# Designing a minibinder against a clostridial YubB domain protein

The target is a YubB ferredoxin-like domain-containing protein from Clostridium, and the sequence used may be just one domain of it. The site spans strands, loops and short helices, mixing aromatic and charged side chains. The binder is a 63-residue pair of helices joined by a loop.

Target sequence: MPNWCDNYIKIKGKREEIIKCIEGMKGYKALYKEDRENKEDLEKCYTFNATLEVPEEVLELGYAKYGYYWQKDNWGCKWDMLYESKYELDNILKELKSSIKEENEVKESESYNYLEERSYDKKHMKEVEFFVLSPWSPVEEWVKALSEKHRDLEFSLSFEISEEFLKGSATFKEGEYI

Starting binder: GDEELKQERLDELEDSKRKHIEAFLRRMAASGSSISEEELERVVEQIEKEVEAMMEAVREAFQ

Here is the predicted structure of the unmutated complex.
Amino acid sequence: MPNWCDNYIKIKGKREEIIKCIEGMKGYKALYKEDRENKEDLEKCYTFNATLEVPEEVLELGYAKYGYYWQKDNWGCKWDMLYESKYELDNILKELKSSIKEENEVKESESYNYLEERSYDKKHMKEVEFFVLSPWSPVEEWVKALSEKHRDLEFSLSFEISEEFLKGSATFKEGEYI
Amino acid sequence: GDEELKQERLDELEDSKRKHIEAFLRRMAASGSSISEEELERVVEQIEKEVEAMMEAVREAFQ
Repeated sequence: MPNWCDNYIKIKGKREEIIKCIEGMKGYKALYKEDRENKEDLEKCYTFNATLEVPEEVLELGYAKYGYYWQKDNWGCKWDMLYESKYELDNILKELKSSIKEENEVKESESYNYLEERSYDKKHMKEVEFFVLSPWSPVEEWVKALSEKHRDLEFSLSFEISEEFLKGSATFKEGEYI
Repeated sequence: GDEELKQERLDELEDSKRKHIEAFLRRMAASGSSISEEELERVVEQIEKEVEAMMEAVREAFQ
């Protein structure tokens, strides 16, 4: 049985860029062959595969036998994220989008405050956090790939493997440790 | 062989089901979340459904 790793992932940057990042985590899972053949009828869902796609040659060899090895090496986690991560990401997304709606309603109800409006835009640096559980090792490679894909955002990973009394952290910008 | 790998995948997925639920409950408690019991049960049910679907896919792939 695995030693389980808790991953706390923070995304810092402009609200609109964080929204794009979270929406961009939606795609199609590297599912078993049958599910891939029916891809056109599937809804997009949160998946590590949206950031780093499992190669076709791995899928052809047999996902159930070989995909887990590739995913461990390239995501840091041998299987995909599950619903508790989706739950948090959906809530973050809703909160960010509702704050835009609230701002638009305020702007429409108030006369001409361009100075506050410009200052308000500069103040909309946000930090959000979500959780991922992984076996044996942190999802470091996936977070690094996120930072390469979303170069305007800063990503922090804090992880714990309690059974090993092990903690660590890393911060990424543009695919580089900072 | 194949039968050993299949059983290993199924055992790990069963363990994963419990651990994901435990981690979620731990995170909700630690954050002081006001999540309702109904919503919490719904998240737990979805985790279980996802893992069961993965286990079924493993069974089909290794038949």

Every structure and every effect on binding here comes from a computer prediction, and none is measured.

At the start, binder helix 1 runs across target Trp4, Trp79, Phe131 and Leu133, with salt bridges that include target Asp6 and Glu88. Helix 2 lies along target Leu82, Tyr83 and Tyr87. Each variant carries one or two swaps and is compared with the parent, the best design up to that point.

## 1. F24L

Binder Phe24, in helix 1, rests against target Glu84 and Tyr87. With leucine there, the variant outperforms the parent in silico.

Leu24 only grazes Glu84. Binder His20 loses its hydrogen bond to that glutamate but reaches target Trp4, and binder Ile47 meets target Tyr83. The smaller hydrophobic side chain may let both helices settle more comfortably. F24L is carried forward.

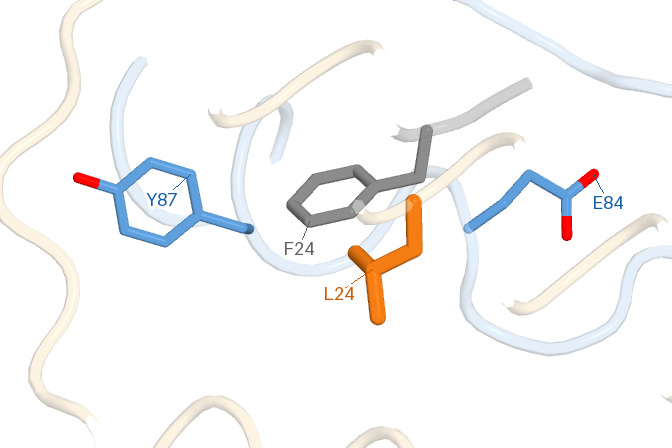
F24L beside target Glu84 and Tyr87, with the old side chain gray, the new one orange and target residues blue. The close-ups each come from a single predicted structure, whose polar contacts are dashed; the discussion ignores those that don't recur across predictions.

## 2. A61E

Near the end of helix 2, binder Ala61 brushes target Ala64 and Lys65. The calculation rates the glutamate variant about level with the parent.

Glu61 contacts target Gly62 and Ala64 and hydrogen-bonds to the backbone of Tyr63, Ala64 and Lys65. These bonds may only repay the cost of taking a carboxylate out of water. The parent stays.

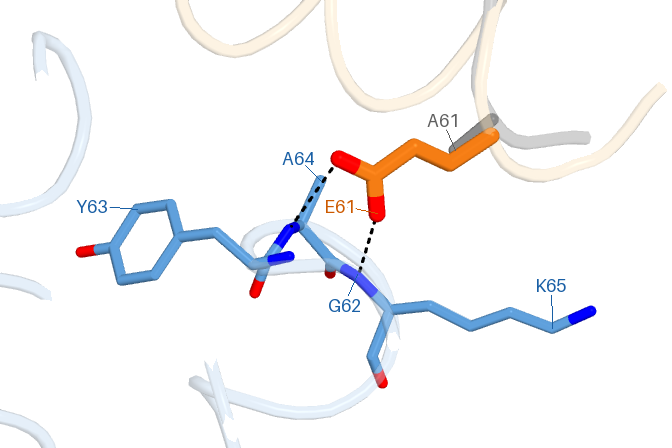
A61E with target Gly62, Tyr63, Ala64 and Lys65.

## 3. A23T

Binder Ala23, in helix 1, sits against target Phe131. Threonine makes no appreciable difference in silico, and the swap is not kept.

Thr23 touches target Glu84 as well as Phe131, while binder Arg26 loses its salt bridge to target Asp6. There seems to be room for a slightly larger residue, with gains and losses cancelling.

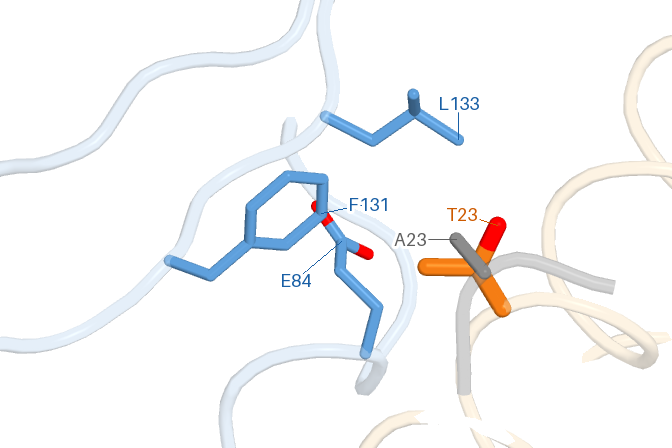
A23T with target Glu84, Phe131 and Leu133.

## 4. K19R and E50L

Binder Lys19, in helix 1, lies on target Trp4. Binder Glu50, in helix 2, contacts target Lys29, Tyr32, Leu82 and Tyr83, with a salt bridge to Lys29 and a hydrogen bond to Tyr83. The pair is strongly disfavored by the calculation.

No reliable binding arrangement emerges, so new contacts cannot be read. Arginine keeps the charge at 19, whereas leucine can make neither polar interaction at 50. That makes E50L the likelier cause, though it is not tested alone.

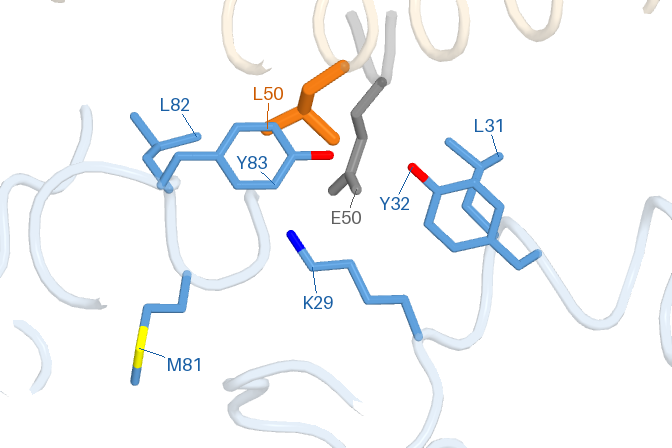
E50L with target Lys29, Tyr32, Leu82 and Tyr83.

## 5. D11E and S16M

In helix 1, binder Asp11 skims target Met1 and binder Ser16 lies against target Trp4. This variant underperforms the parent in silico.

Glu11 remains just as peripheral. Met16 spreads over target Trp4, Trp79 and Leu82, while binder Glu50 loses contact with target Tyr32. Methionine ordinarily suits aromatic surfaces, but here its bulk may prop the helix away from its best position. The two swaps cannot be separated.

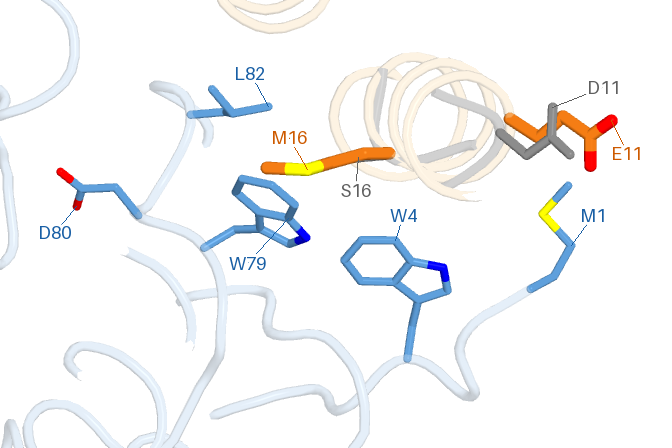
S16M and D11E with target Met1, Trp4, Trp79 and Leu82.

## 6. E39D

Binder Glu39, early in helix 2, makes only glancing contact with target Tyr87. Shortening it to aspartate leaves the predicted result essentially unchanged.

Asp39 has no consistent partner, and elsewhere binder Arg27 picks up target Tyr8. Position 39 probably contributes little, and the parent is retained.

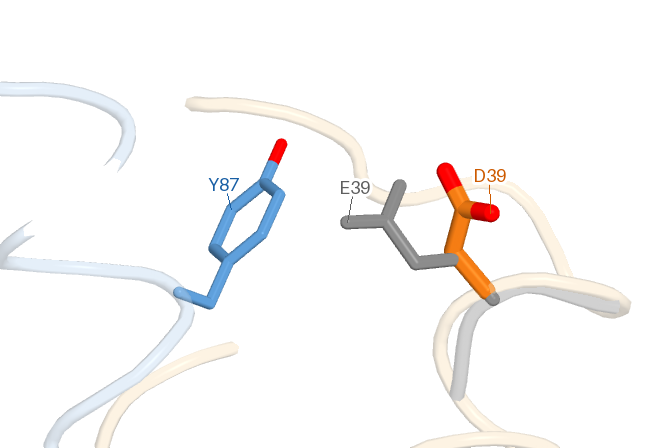
E39D near target Tyr87.

## 7. E12Y and L24P

Both swaps fall in helix 1, where binder Glu12 contacts target Pro2 and binder Leu24 lightly touches target Glu84. The calculation disfavors the combination.

Tyr12 reaches target Pro2, Trp4, Trp79 and Pro135, and Pro24 sits against Glu84, but binder Leu13 comes off Trp79. Proline lacks the backbone NH needed for helical hydrogen bonding and may distort helix 1. The tyrosine could also be responsible, despite its wider contacts.

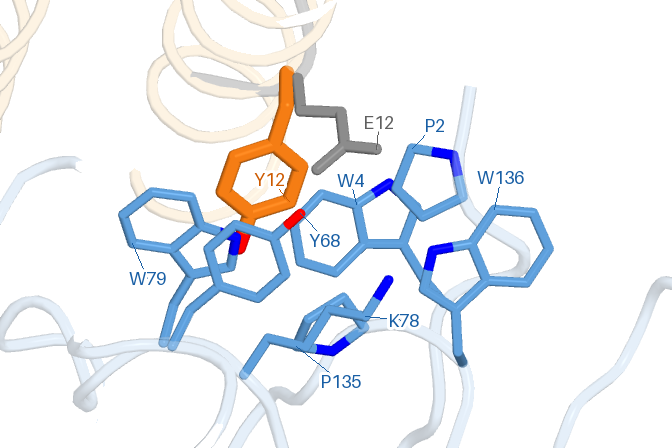
E12Y with target Pro2, Trp4, Trp79 and Pro135.

## 8. E50D and A61S

In helix 2, binder Glu50 bonds to target Lys29 and Tyr83 while lying against Tyr32 and Leu82. Binder Ala61 is at the fringe, by target Ala64 and Lys65. Together the swaps are favored by the calculation.

Asp50 keeps those interactions and adds contact with target Leu31 and hydrogen bonds to Tyr32, including one involving the backbone. Binder Ala53 also meets Leu31, and binder Ser16 gains target Trp79. Ser61 remains marginal. The shorter acid plausibly draws helix 2 closer to the target loop, although neither swap is isolated. Both join F24L in the new parent.

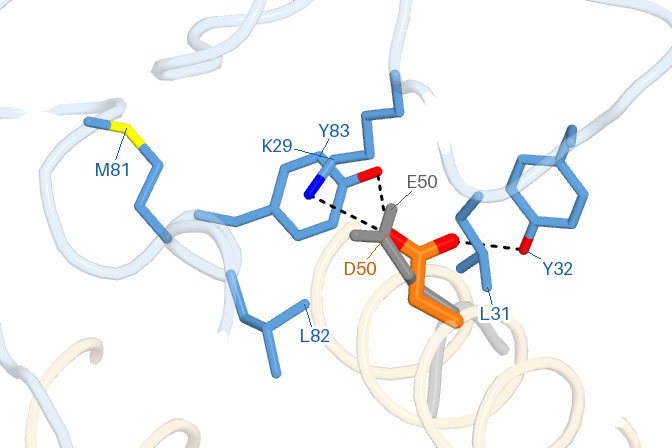
E50D with target Lys29, Leu31, Tyr32, Leu82 and Tyr83.

## 9. Q46M

Binder Gln46, in helix 2, leans on target Tyr83. In silico, methionine performs about as well.

Met46 covers the same ring. A side chain of this length appears sufficient whether or not its tip is polar. Gln46 stays.

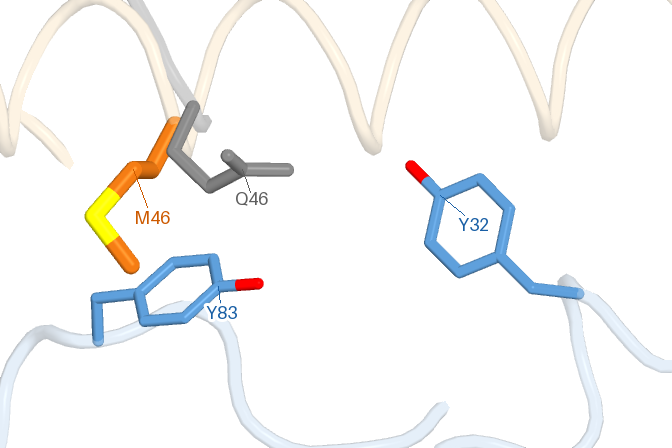
Q46M with target Tyr32 and Tyr83.

## 10. S61K

Binder Ser61 is just within reach of target Ala64 and Lys65. The lysine variant underperforms the parent by a wide margin in silico.

Lys61 finds no stable contact, the binder shifts on the target, and binder Asp50 loses target Leu31. Repulsion from target Lys65 is a plausible cause, since glutamate at this position is tolerated in variant 2.

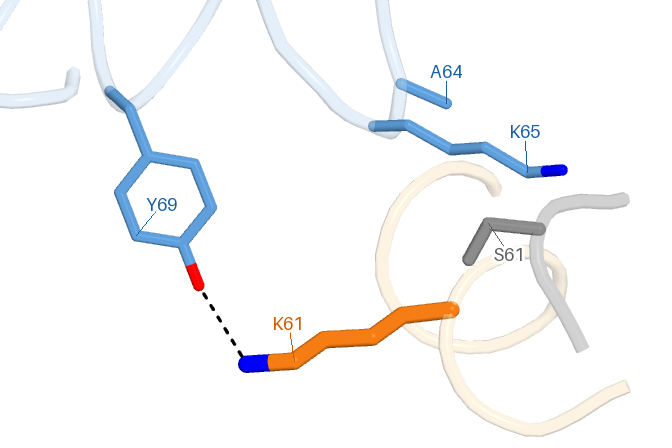
S61K with target Ala64, Lys65 and Tyr69.

## 11. R9E and D15Q

In helix 1, binder Arg9 sits close to the like charge of target Lys78. Binder Asp15 contacts target Met1 and Pro2 and hydrogen-bonds to Trp4. The calculation shows no clear preference between variant and parent.

Glu9 forms a salt bridge with Lys78, and Gln15 keeps Met1 and the Trp4 bond but loses Pro2. The bridge may be too exposed to add much, or the swaps may offset each other. Neither is kept.

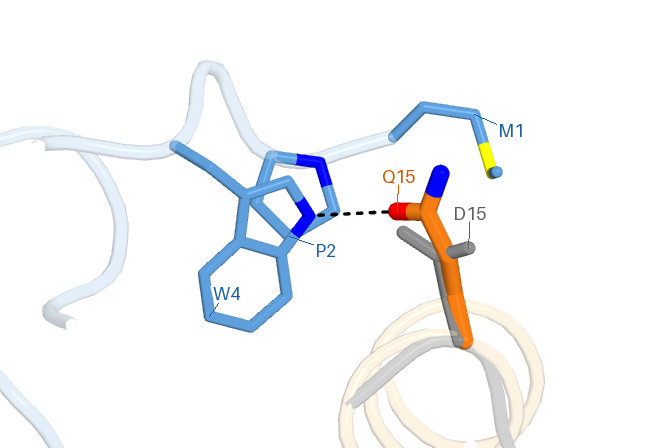
D15Q with target Met1, Pro2 and Trp4.

## 12. V58S

Binder Val58, late in helix 2, has only slight contact with target Ala64. Serine here is heavily disfavored by the calculation.

Ser58 hydrogen-bonds to target Trp79, but binder Leu13 loses that tryptophan and binder Glu12 loses target Trp136. Valine may support the hydrophobic packing that holds the helices in place, a role that a small polar residue would fill poorly.

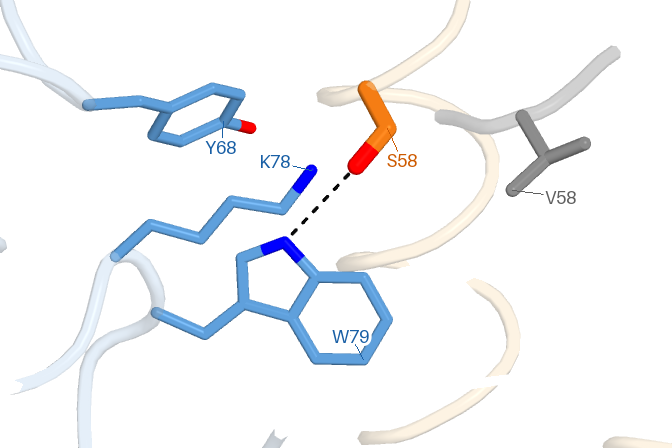
V58S with target Tyr68, Lys78 and Trp79, with the old binder overlaid on the new pose.

## 13. E12K and S16R

One turn apart in helix 1, binder Glu12 contacts target Pro2 and Trp136, and binder Ser16 contacts target Trp4 and Trp79. The variant falls far short of the parent in silico.

The prediction gives no dependable placement for the binder. Added positive charge near target Lys78 could be responsible, as could arginine's bulk against the tryptophans.

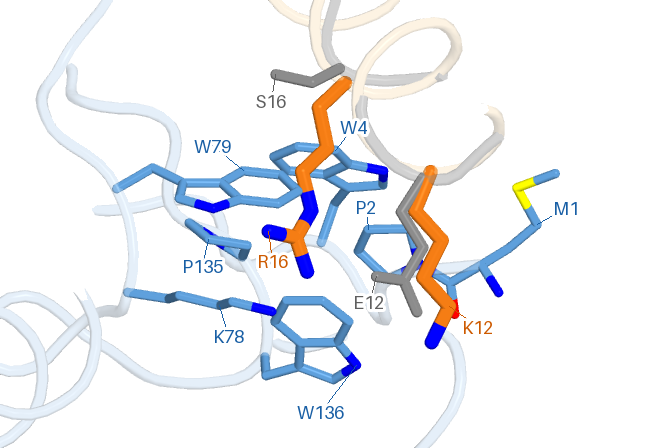
E12K and S16R, overlaid on the parent's pose, with target Pro2, Trp4, Lys78, Trp79 and Trp136.

## 14. I35V and E39P

Binder Ile35, in the connecting loop, rests on target Tyr87, which binder Glu39 only grazes. The computed outcome is roughly a tie, so the parent stands.

Val35 contacts target Lys94 instead, while Pro39 stays at the edge of Tyr87. Binder Ser36 now meets that tyrosine, and binder Glu38 touches target Lys86 but approaches the like charge of target Glu43. The loop seems adaptable, and proline is generally easier to accommodate near a helix's start than in its middle.

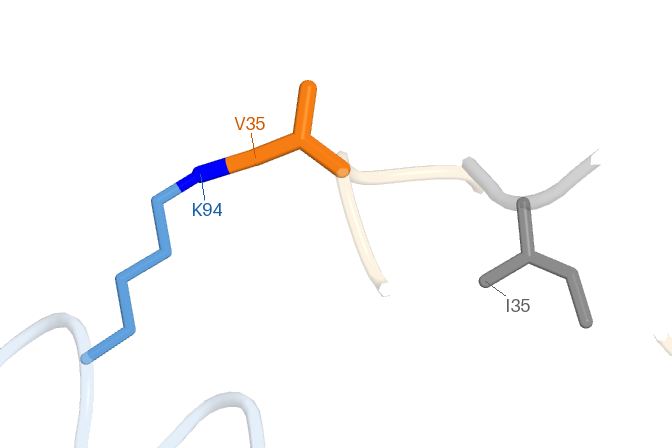
I35V with target Lys94, with the old binder overlaid on the new pose.

## 15. S16F and H20R

In helix 1, binder Ser16 faces target Trp4 and Trp79, and binder His20 nestles against target Trp4, Leu82 and Leu133. The calculation strongly disfavors this pair.

Phe16 adds contact with Leu82. Arg20 forms a salt bridge with target Glu84 and hydrogen-bonds to the backbone of target Asp80 and Leu133. However, binder Asp50 loses its packing against target Leu31 and Tyr83. Two larger side chains may wedge the binder out of position, outweighing the new bonds.

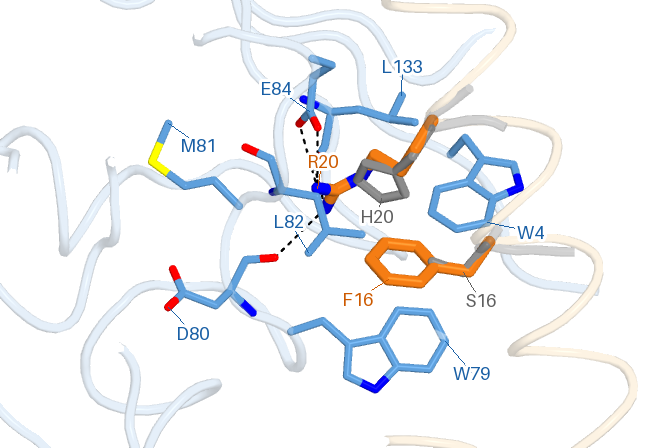
H20R and S16F with target Trp4, Trp79, Leu82, Glu84 and Leu133.

## 16. A23L and D50G

Binder Ala23 lightly touches target Glu84, Phe131 and Leu133. Binder Asp50 holds its network with target Lys29, Leu31, Tyr32, Leu82 and Tyr83. In silico, the variant underperforms severely.

Leu23 makes fuller contact with its neighbors, but Gly50 merely skims Leu31 and Tyr32. Binder Leu24 and Arg27 also lose packing against target Glu84 and Glu88, respectively. Removing the acid, with glycine's added helix flexibility, is the likelier explanation, though crowding at 23 remains possible.

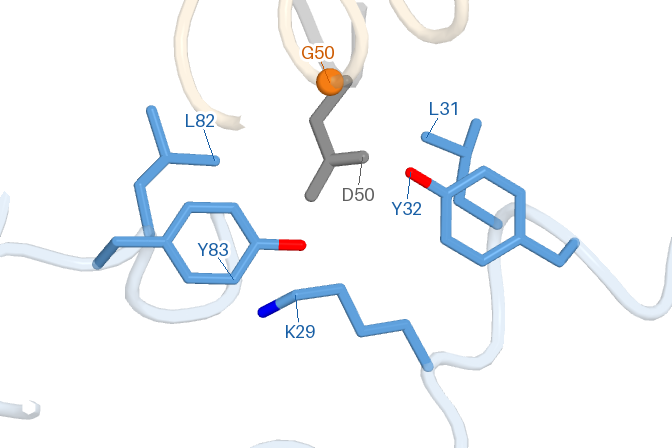
D50G with target Lys29, Leu31, Tyr32, Leu82 and Tyr83.

## 17. L24F and S61E

In this parent, binder Leu24 lies against target Glu84 and Tyr87, and binder Ser61 borders target Ala64 and Lys65. These swaps are disfavored by the calculation.

Phe24 has the same partners as leucine, and Glu61 again bonds to the backbone of target Tyr63, Ala64 and Lys65. Salt bridges to target Lys65 and Lys78 appear elsewhere, but binder Asp50 loses target Leu31. Variants 1 and 2 point toward phenylalanine as the cause, although they use earlier parents.

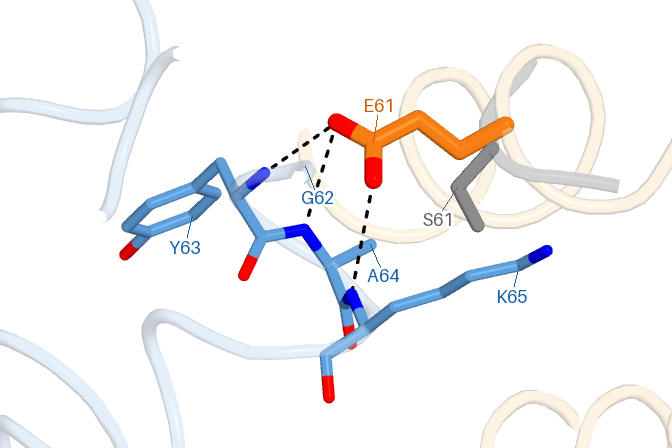
S61E with target Gly62, Tyr63, Ala64 and Lys65, with the old binder overlaid on the new pose.

## 18. E12Y and R27Y

In helix 1, binder Glu12 contacts target Pro2 and Trp136. Binder Arg27 lies on target Phe131 and forms a salt bridge with target Glu88. The variant greatly underperforms the parent in silico.

Tyr12 keeps the same partners, while Tyr27 touches Glu88 without the salt bridge and loses Phe131. Binder Leu24 and Asp50 also shed contacts. Losing arginine's charge and reach may explain the drop, but E12Y also appears in disfavored variant 7 and could share the blame.

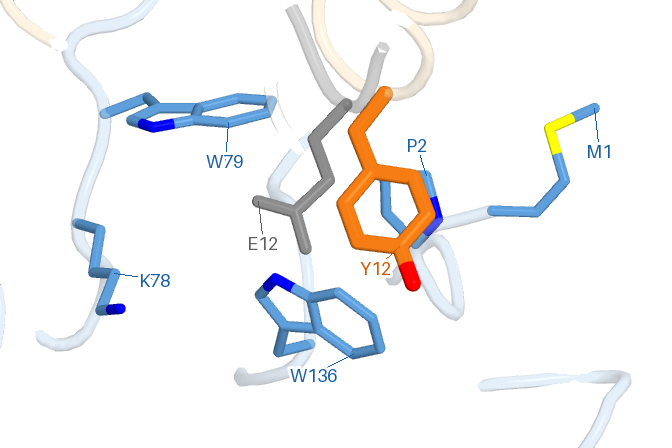
E12Y with target Pro2, Lys78, Trp79 and Trp136.

## The resulting design

The best design is variant 8, carrying F24L, E50D and A61S. It outperforms the starting binder in silico, and its interface is predicted with confidence.

Final binder: GDEELKQERLDELEDSKRKHIEALLRRMAASGSSISEEELERVVEQIEKDVEAMMEAVRESFQ

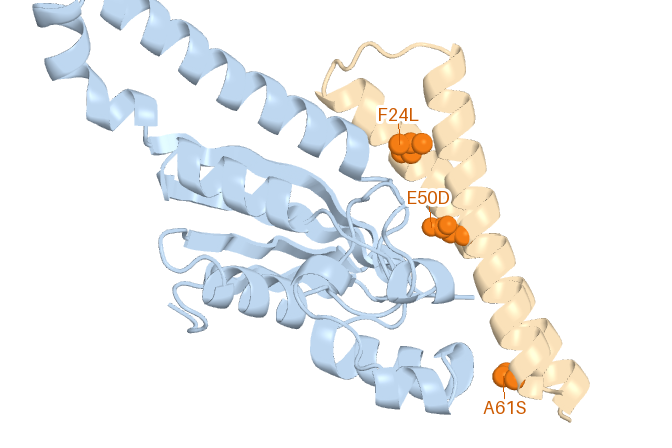
The final complex, with the target pale blue, the binder pale orange and side chains that differ from the start as orange spheres.

## What this target wants from a binder

The predictions favor an acid at binder position 50, with aspartate engaging target Lys29, Tyr32 and Tyr83 in the best design. At binder position 24, they prefer leucine to phenylalanine beside target Glu84 and Tyr87.

Along helix 1, they support keeping Glu12, a small Ser16 against target Trp4 and Trp79, His20 against target Leu82 and Leu133, and Arg27 paired with target Glu88. The evidence for these four residues and for position 50 comes from paired swaps, so their individual roles are inferred. In helix 2, hydrophobic Val58 is favored over serine. Binder positions 23, 35, 39 and 46 tolerate the conservative or peripheral changes made in otherwise neutral variants.

The calculations argue against lysine at binder position 61 and suggest avoiding bulk at 16, proline in the middle of helix 1 and loss of the acid at 50. Extra contacts alone are a poor guide: the predictions favor side chains that let both helices stay seated together.